Student: What is the starting design, and how does it sit?

Tutor: It is a nanobody against the lysosomal protein NCU-G1.

Target: MSKLSKEFTEKCKKFFEVNHETRDKLQSCIEENVNSDVNKRCKTLKSDYLFAISQTFCLPEYEAGVKCQKAAGDEWASRCFNENTVVGQCLEVTLKKLYRYGLENHTKNPNALPKKAEK

Starting nanobody: QVQLQESGGGLVQPGGSLRLSCAASGRISRSADGSWFRQAPGKEREFVAVAPRLFDITFYADSVQGRFTVSRDDAKNTVYLQMNSLKPEDTAVYYCAIIQSVTGGEYELYWGQGTQVTVSS

Predicted starting complex, target first:
């Protein structure tokens, strides 16, 4: 039940081909700032990467959130709670699947363990 | 280059708790993710938990969601797995894994030796 679909896998493949440089820049920023406030130092790069993910995997949810936020103005946090929650749920599921895709398709195992446990 | 040693496994009754520790040494990326996997006899190794640094979001397998918590102590290079409300189906060898991102969208995955967790009356 937790296996990735062929359609989602192909979407992930294209996403990684297009966005790996953005991911690498964010990774480098985190490594350079581990002893400081990463959230402040890497905010723009993190937003750029999350935006790319939203546009690729959660576009309808993201667009509904933007539409609500435009209508609500300064009251967006309270008036758009449901739309924001739906976007967040989509991103959480997507990030888990993207992480899994990366591990299954882009991983080296320098100290690999046996394929099956010994009885 | 990277060495991992799990500890904290053992025998526990259903409903009990255990805390696993994974001490890491060697050349570890400051952005590396600590994670946990498990393998029951005769079954494929399965994902349990990870706390990726890129997203500040912790992921759990559905079977352990709400019962297990992954955490880390960066000063000690140690990753933890708190296991509560343990069930017989949680019986497995638990492996710590360090996941390091490398340039070009690749990952490097380093495994520990494993620690046995047995949940039985």

Numbering is sequential along each chain. The binder's CDR1 lies by target Gln27 and Glu31, CDR2 covers a hydrophobic patch around target Leu95 and Tyr99, and CDR3 pairs backbone to backbone with the loop around target His106. Every structure, and every rise, fall or tie in binding, is a computed estimate rather than a measurement.

Student: What does S29D+D56H do?

Tutor: Computed binding holds level, so neither mutation is kept. Binder Asp29 trades a hydrogen bond to target Glu31 for a like-charge encounter, while binder His56 gains a hydrogen bond to target Asn39. The effects may cancel.

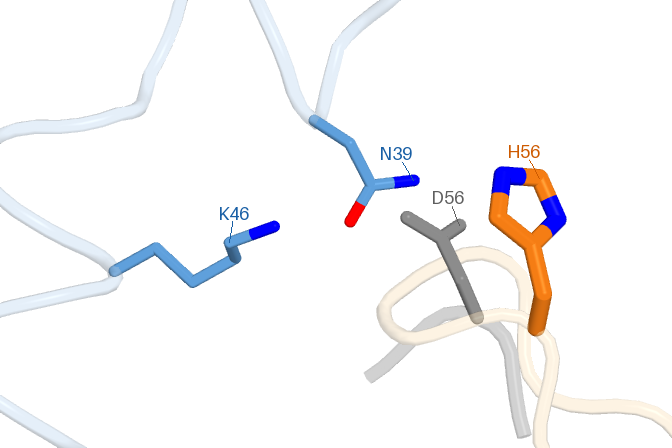
D56H beside target Asn39 and Lys46, with the old side chain gray, the new one orange and target residues blue. Here and below, any dashes link polar atoms that lie close in one sampled model; the discussion ignores those that don't recur across predictions.

Student: And F55L+T103G+G104P?

Tutor: Computed binding is about the same, and the starting design stays. Binder Leu55 touches target Tyr49, Leu50 and Leu95, just as phenylalanine does. Binder Gly103 has no lasting contact, and Pro104 reaches target His20.

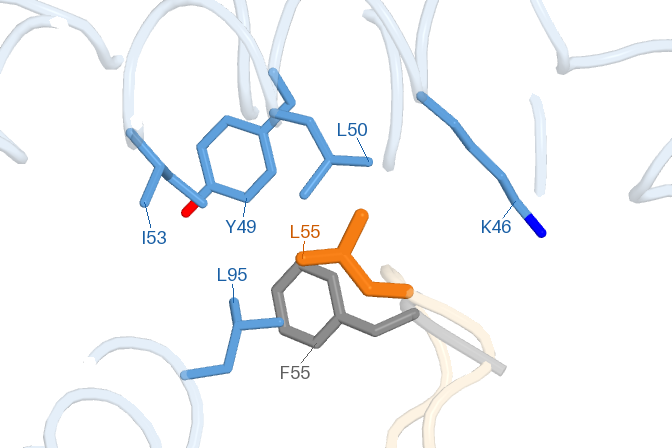
F55L with target Tyr49, Leu50 and Leu95.

Student: What about F55V alone?

Tutor: Computed binding goes up, making this the working design. Binder Val55 keeps only target Tyr49, but binder Ile57 now meets target Leu95, and binder Ser31 meets target Ile30. The smaller side chain may let its neighbors settle differently.

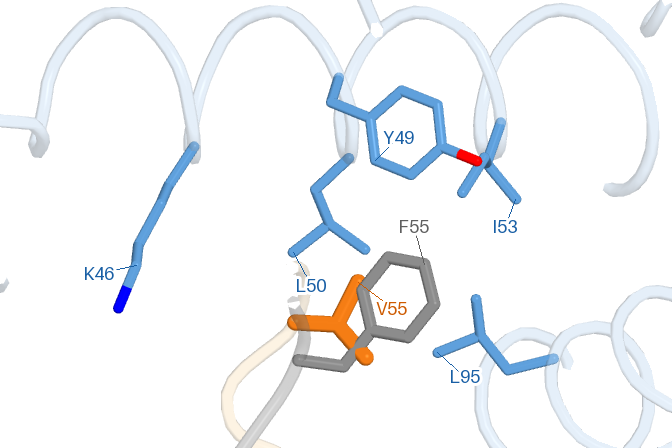
F55V with target Tyr49, Leu50 and Leu95.

Student: How does V55L+E106D fare?

Tutor: Computed binding goes down. Binder Leu55 swaps target Tyr49 for Leu50 and Leu95. Binder Asp106, shorter than glutamate, leaves target Lys108 and only grazes target His106. Either mutation could be responsible.

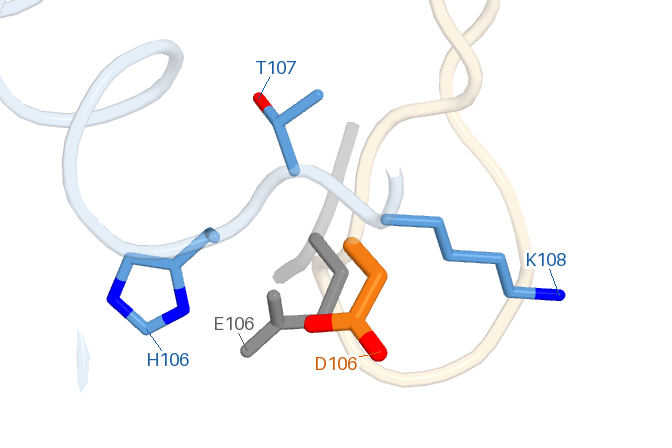
E106D with target His106, Thr107 and Lys108.

Student: What happens with G104Y+Y107E?

Tutor: Down goes computed binding, and the pose shifts. Binder Tyr104 gains target Phe16, Glu17 and His20, but binder Glu107 loses tyrosine's hydrogen bond to target Arg23 and its packing on target Leu103. A charge may be a poor substitute for that ring.

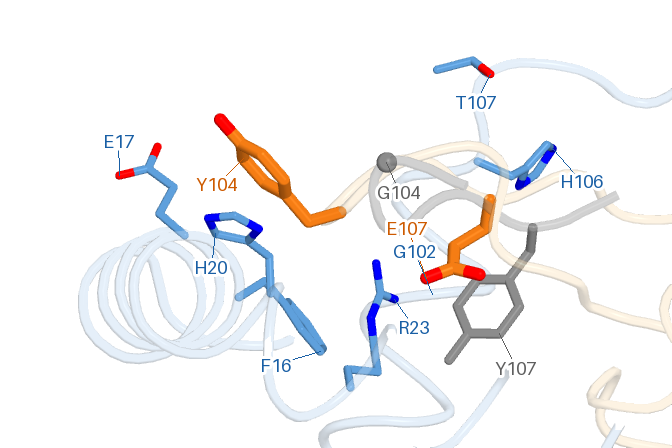
G104Y+Y107E with target Phe16, Glu17, His20, Arg23 and His106.

Student: And S101Q+G104P+E106R?

Tutor: Computed binding goes down sharply. Beforehand, binder Ser101 hydrogen-bonds to target Arg23 and Gln27, and binder Glu106 lies against target His106 and Lys108. Afterward, no reliable pose emerges. Arginine near that lysine might be repelled, but there are no contacts to confirm it.

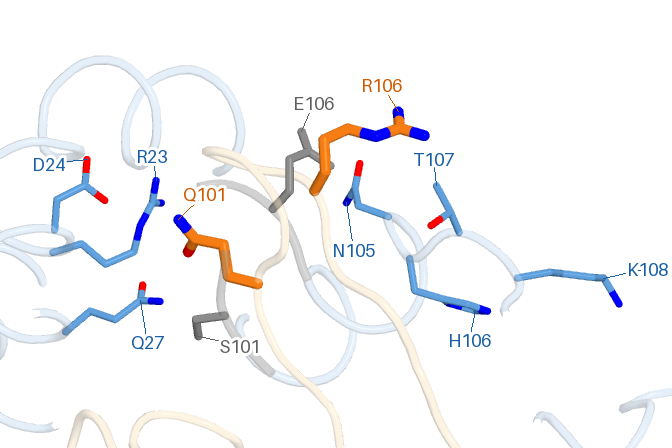
S101Q and E106R with target Arg23, Gln27, His106 and Lys108.

Student: What does V102Y+E106P give?

Tutor: The pair takes computed binding down. Binder Tyr102, like the valine, only brushes the target. Binder Pro106 trades target His106 and Lys108 for Thr107, and its rigid backbone may disturb CDR3. The working design still carries only F55V.

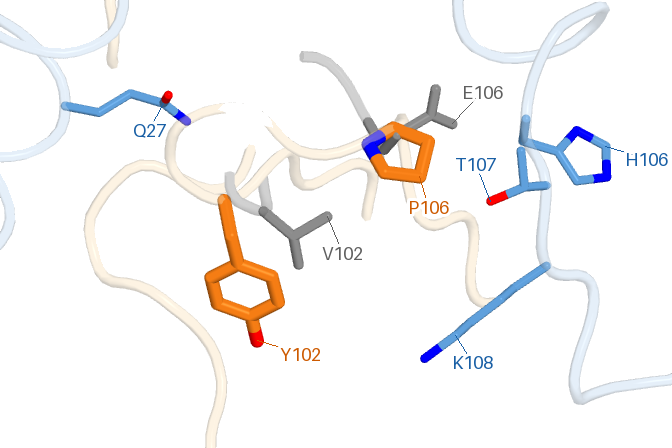
V102Y+E106P with target Gln27, His106, Thr107 and Lys108.

Student: How about S31Y+P52I+S101Q?

Tutor: Computed binding goes up, and all three enter the working design. Binder Tyr31 covers target Gln27, Ile30 and Glu31, without serine's hydrogen bond. Binder Ile52 meets target Leu95 where proline meets Tyr99, and binder Gln101 reaches target Phe16 and Arg23. The pose shifts too, with binder Ser35 replacing Asp33 in hydrogen-bonding to target Tyr99. Added packing may help, but no one mutation can take the credit.

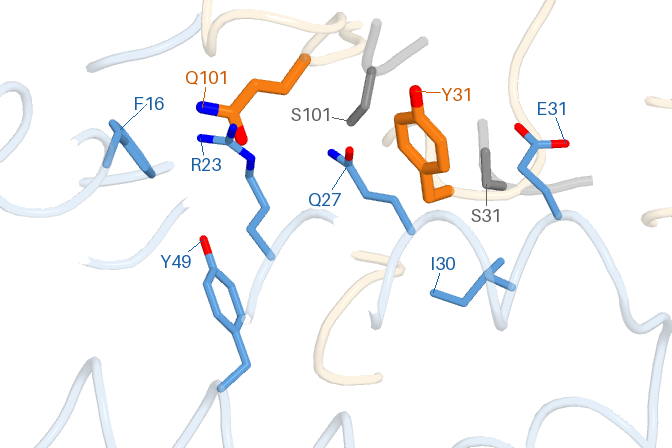
S31Y and S101Q with target Phe16, Arg23, Gln27, Ile30 and Glu31.

Student: What comes of V55L+Y107F?

Tutor: Computed binding goes down. Binder Phe107 retains tyrosine's packing on target Phe16, Tyr101, Gly102 and His106, and binder Leu55 adds target Tyr49. However, binder Asp56 loses its salt bridge to target Lys46, so the larger leucine may be unsettling CDR2.

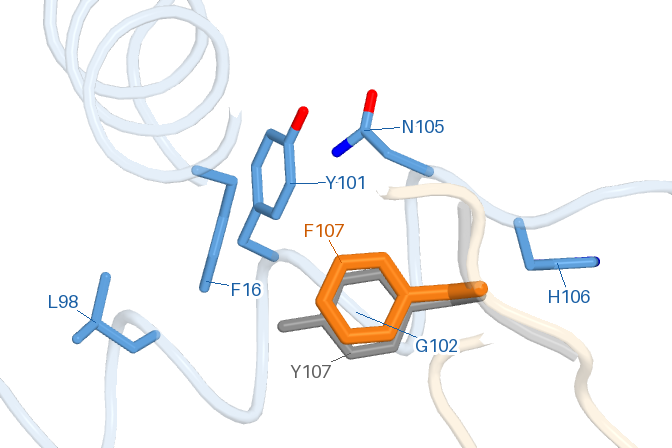
Y107F with target Phe16, Tyr101, Gly102 and His106.

Student: And G34S+V55L+G104P?

Tutor: Here computed binding goes down steeply. Binder position 34 has no stable target contact either way, Leu55 again adds target Tyr49, and binder Pro104 meets target His20. Binder Arg30 loses its hold on target Glu31. Replacing both glycines may strain the loops, though the contacts hardly explain so large a fall.

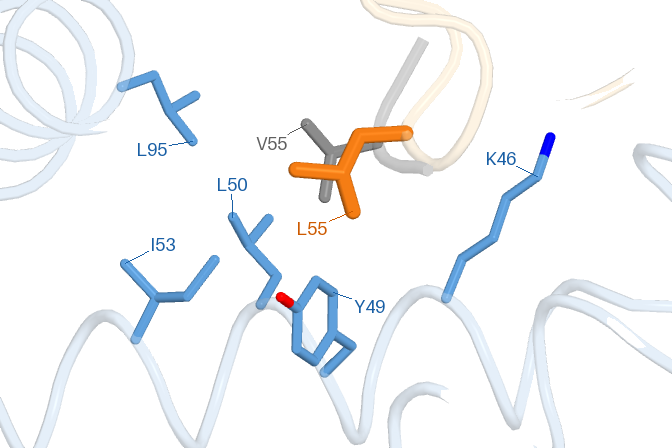
V55L with target Tyr49, Leu50 and Leu95.

Student: What does Y107Q do by itself?

Tutor: It sends computed binding far down. Binder Gln107 keeps the backbone pairing with target Thr107 but loses target Phe16, and CDR1 sheds contacts with target Ile30 and Glu31. This single mutation suggests that the aromatic ring is an anchor.

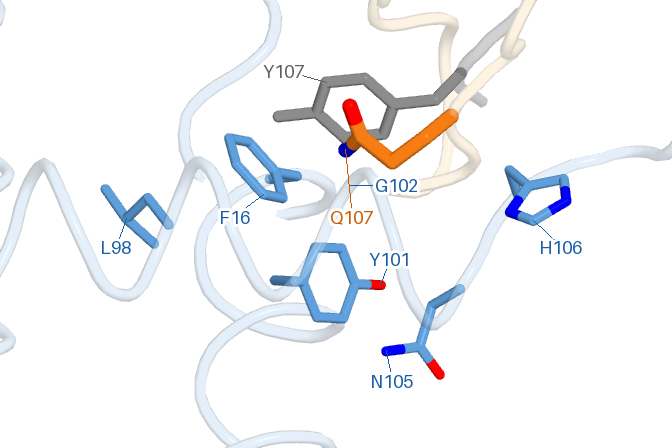
Y107Q with target Phe16, Tyr101, Gly102 and His106.

Student: What about I99L+E108Y?

Tutor: Computed binding goes up, and the working design takes both. Binder Leu99 stays on target Tyr99 while exchanging target Leu103 for Gly102. Binder Tyr108 gives up glutamate's contact with target Lys108 and just skims Pro110. The contacts leave the gain unexplained.

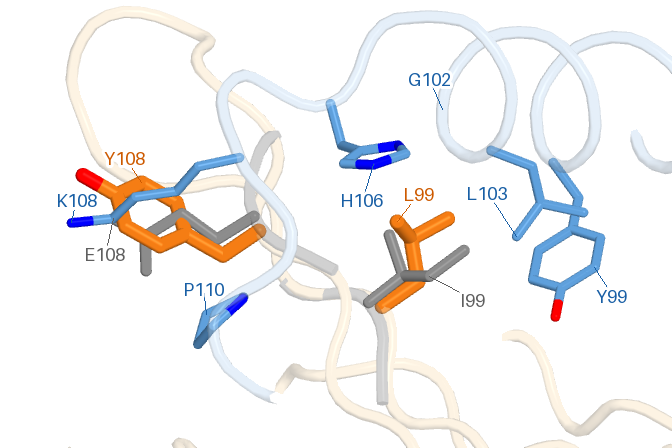
I99L+E108Y with target Tyr99, Gly102, Leu103, Lys108 and Pro110.

Student: And G104P on its own?

Tutor: Computed binding goes down. Binder Pro104 rests on target Phe16 and His20, whereas glycine only grazes target Arg23. The extra contact may not repay the lost backbone freedom, although the tie in the earlier trial with F55L+T103G suggests that any cost depends on context.

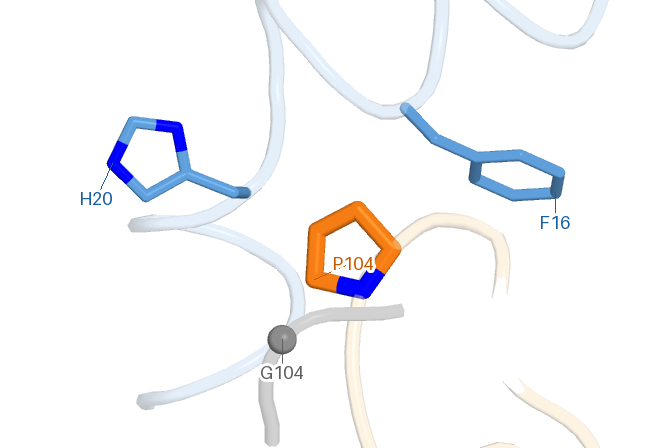
G104P with target Phe16 and His20, the old binder laid onto the new pose.

Student: How does D56I+Y107S turn out?

Tutor: With these, computed binding goes down. Binder Ile56 exchanges the salt bridge to target Lys46 for packing on target Val38 and Asn39. Binder Ser107 keeps its backbone pairing but loses target Phe16, Tyr101 and Gly102. That fits a need for the ring, though both mutations may contribute.

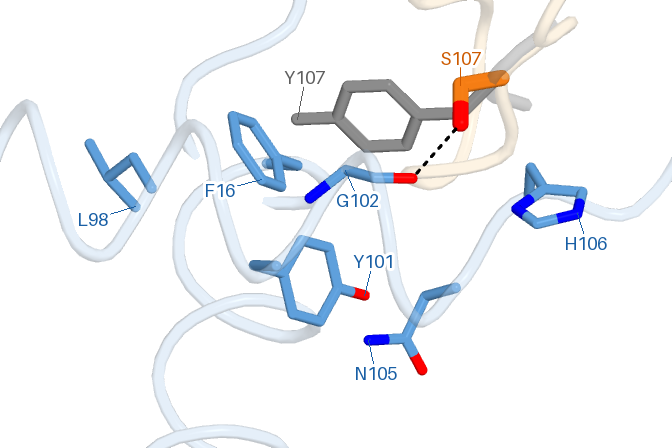
Y107S with target Phe16, Tyr101, Gly102 and His106.

Student: What happens with R30L+L99M?

Tutor: Computed binding goes down. Binder Leu30 touches target Val34 but gives up arginine's hydrogen bonds to target Glu31, while binder Met99 adds target Leu103. The lost polar contacts are a plausible cause, but this trial cannot separate the mutations.

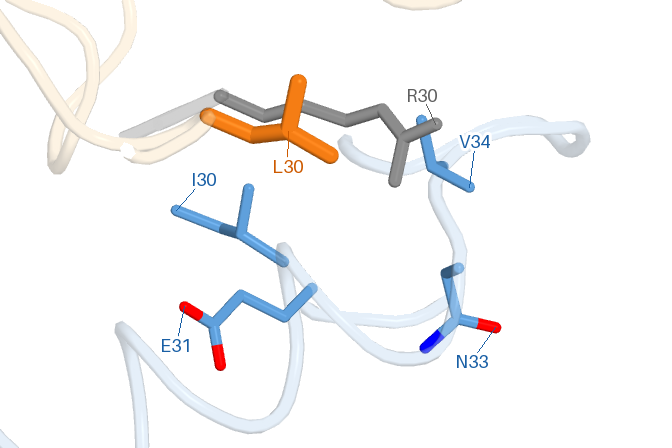
R30L with target Ile30, Glu31 and Val34.

Student: And V50K?

Tutor: Computed binding goes down drastically, leaving no trustworthy pose. Binder Val50 packs against target Tyr99, and a long, charged lysine probably cannot be buried in its place.

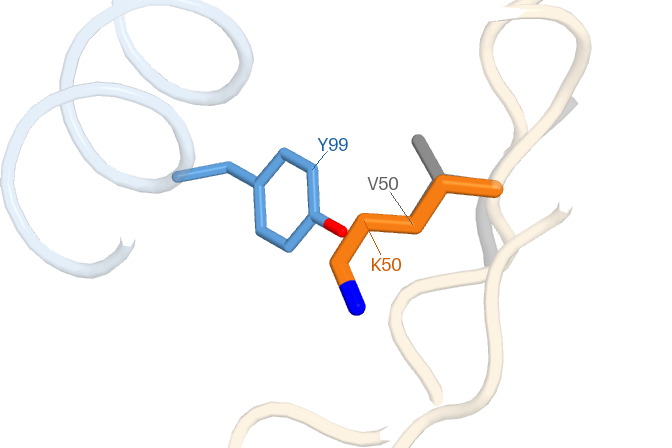
V50K with target Tyr99.

Student: What does Y31T+Y107F do?

Tutor: Computed binding goes up, and both are kept. Binder Thr31 holds target Gln27 and Ile30 but releases Glu31, and binder Leu54 gains target Arg23 and Gln27. Binder Phe107 preserves the ring's packing, so the hydroxyl seems dispensable. Y107F also appears in a losing trial with V55L, so its own effect is uncertain. The Asp56 salt bridge from the binder disappears here too, which weakens that explanation for the earlier fall.

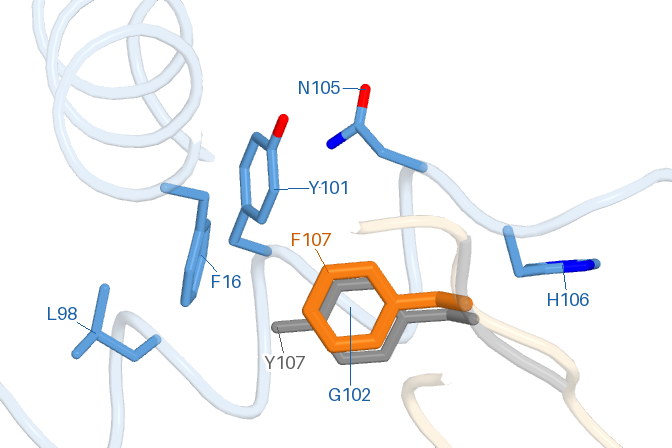
Y107F with target Phe16, Tyr101, Gly102 and His106.

Student: Which design is best overall?

Tutor: This one, carrying S31T+P52I+F55V+I99L+S101Q+Y107F+E108Y. Its computed binding is far above the start's, and its interface is predicted with confidence.

Final nanobody: QVQLQESGGGLVQPGGSLRLSCAASGRISRTADGSWFRQAPGKEREFVAVAIRLVDITFYADSVQGRFTVSRDDAKNTVYLQMNSLKPEDTAVYYCAILQQVTGGEFYLYWGQGTQVTVSS

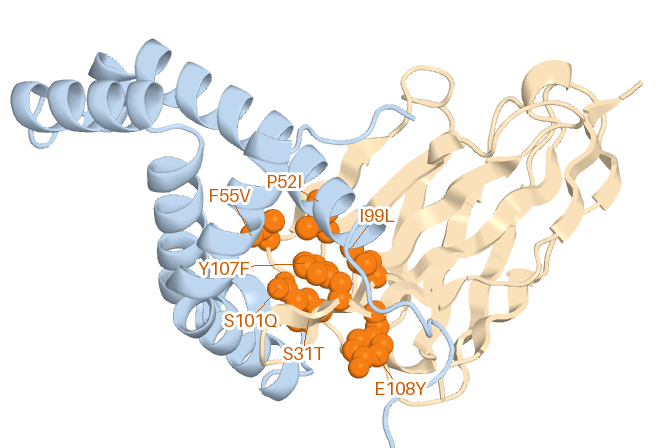
The final complex, with the target pale blue, the binder pale orange and side chains that differ from the start as orange spheres.

Student: So what does this target want from a binder?

Tutor: The predictions favor a largely nonpolar cradle around target Tyr99, formed by binder Phe47, Val50, Ile52 and Leu99, with a hydrogen bond from binder Ser35. Against target Tyr49, Leu50 and Leu95, they favor a compact valine at binder 55. At binder 107, they favor an aromatic ring against target Phe16, Tyr101 and Gly102, with its backbone paired to target Thr107.

Binder Thr31 by target Gln27 and Ile30, binder Gln101 by target Arg23, and binder Tyr108, which ends up against target Leu113 and Pro114, also belong to the favored design, though each arrives with other mutations.

The clearest things to avoid in the binder are lysine at 50, glutamine in place of the ring at 107, and proline for Gly104. On evidence from combined mutations only, the predictions also favor keeping binder Arg30 and Glu106, and avoiding leucine at 55 and serine or glutamate at 107.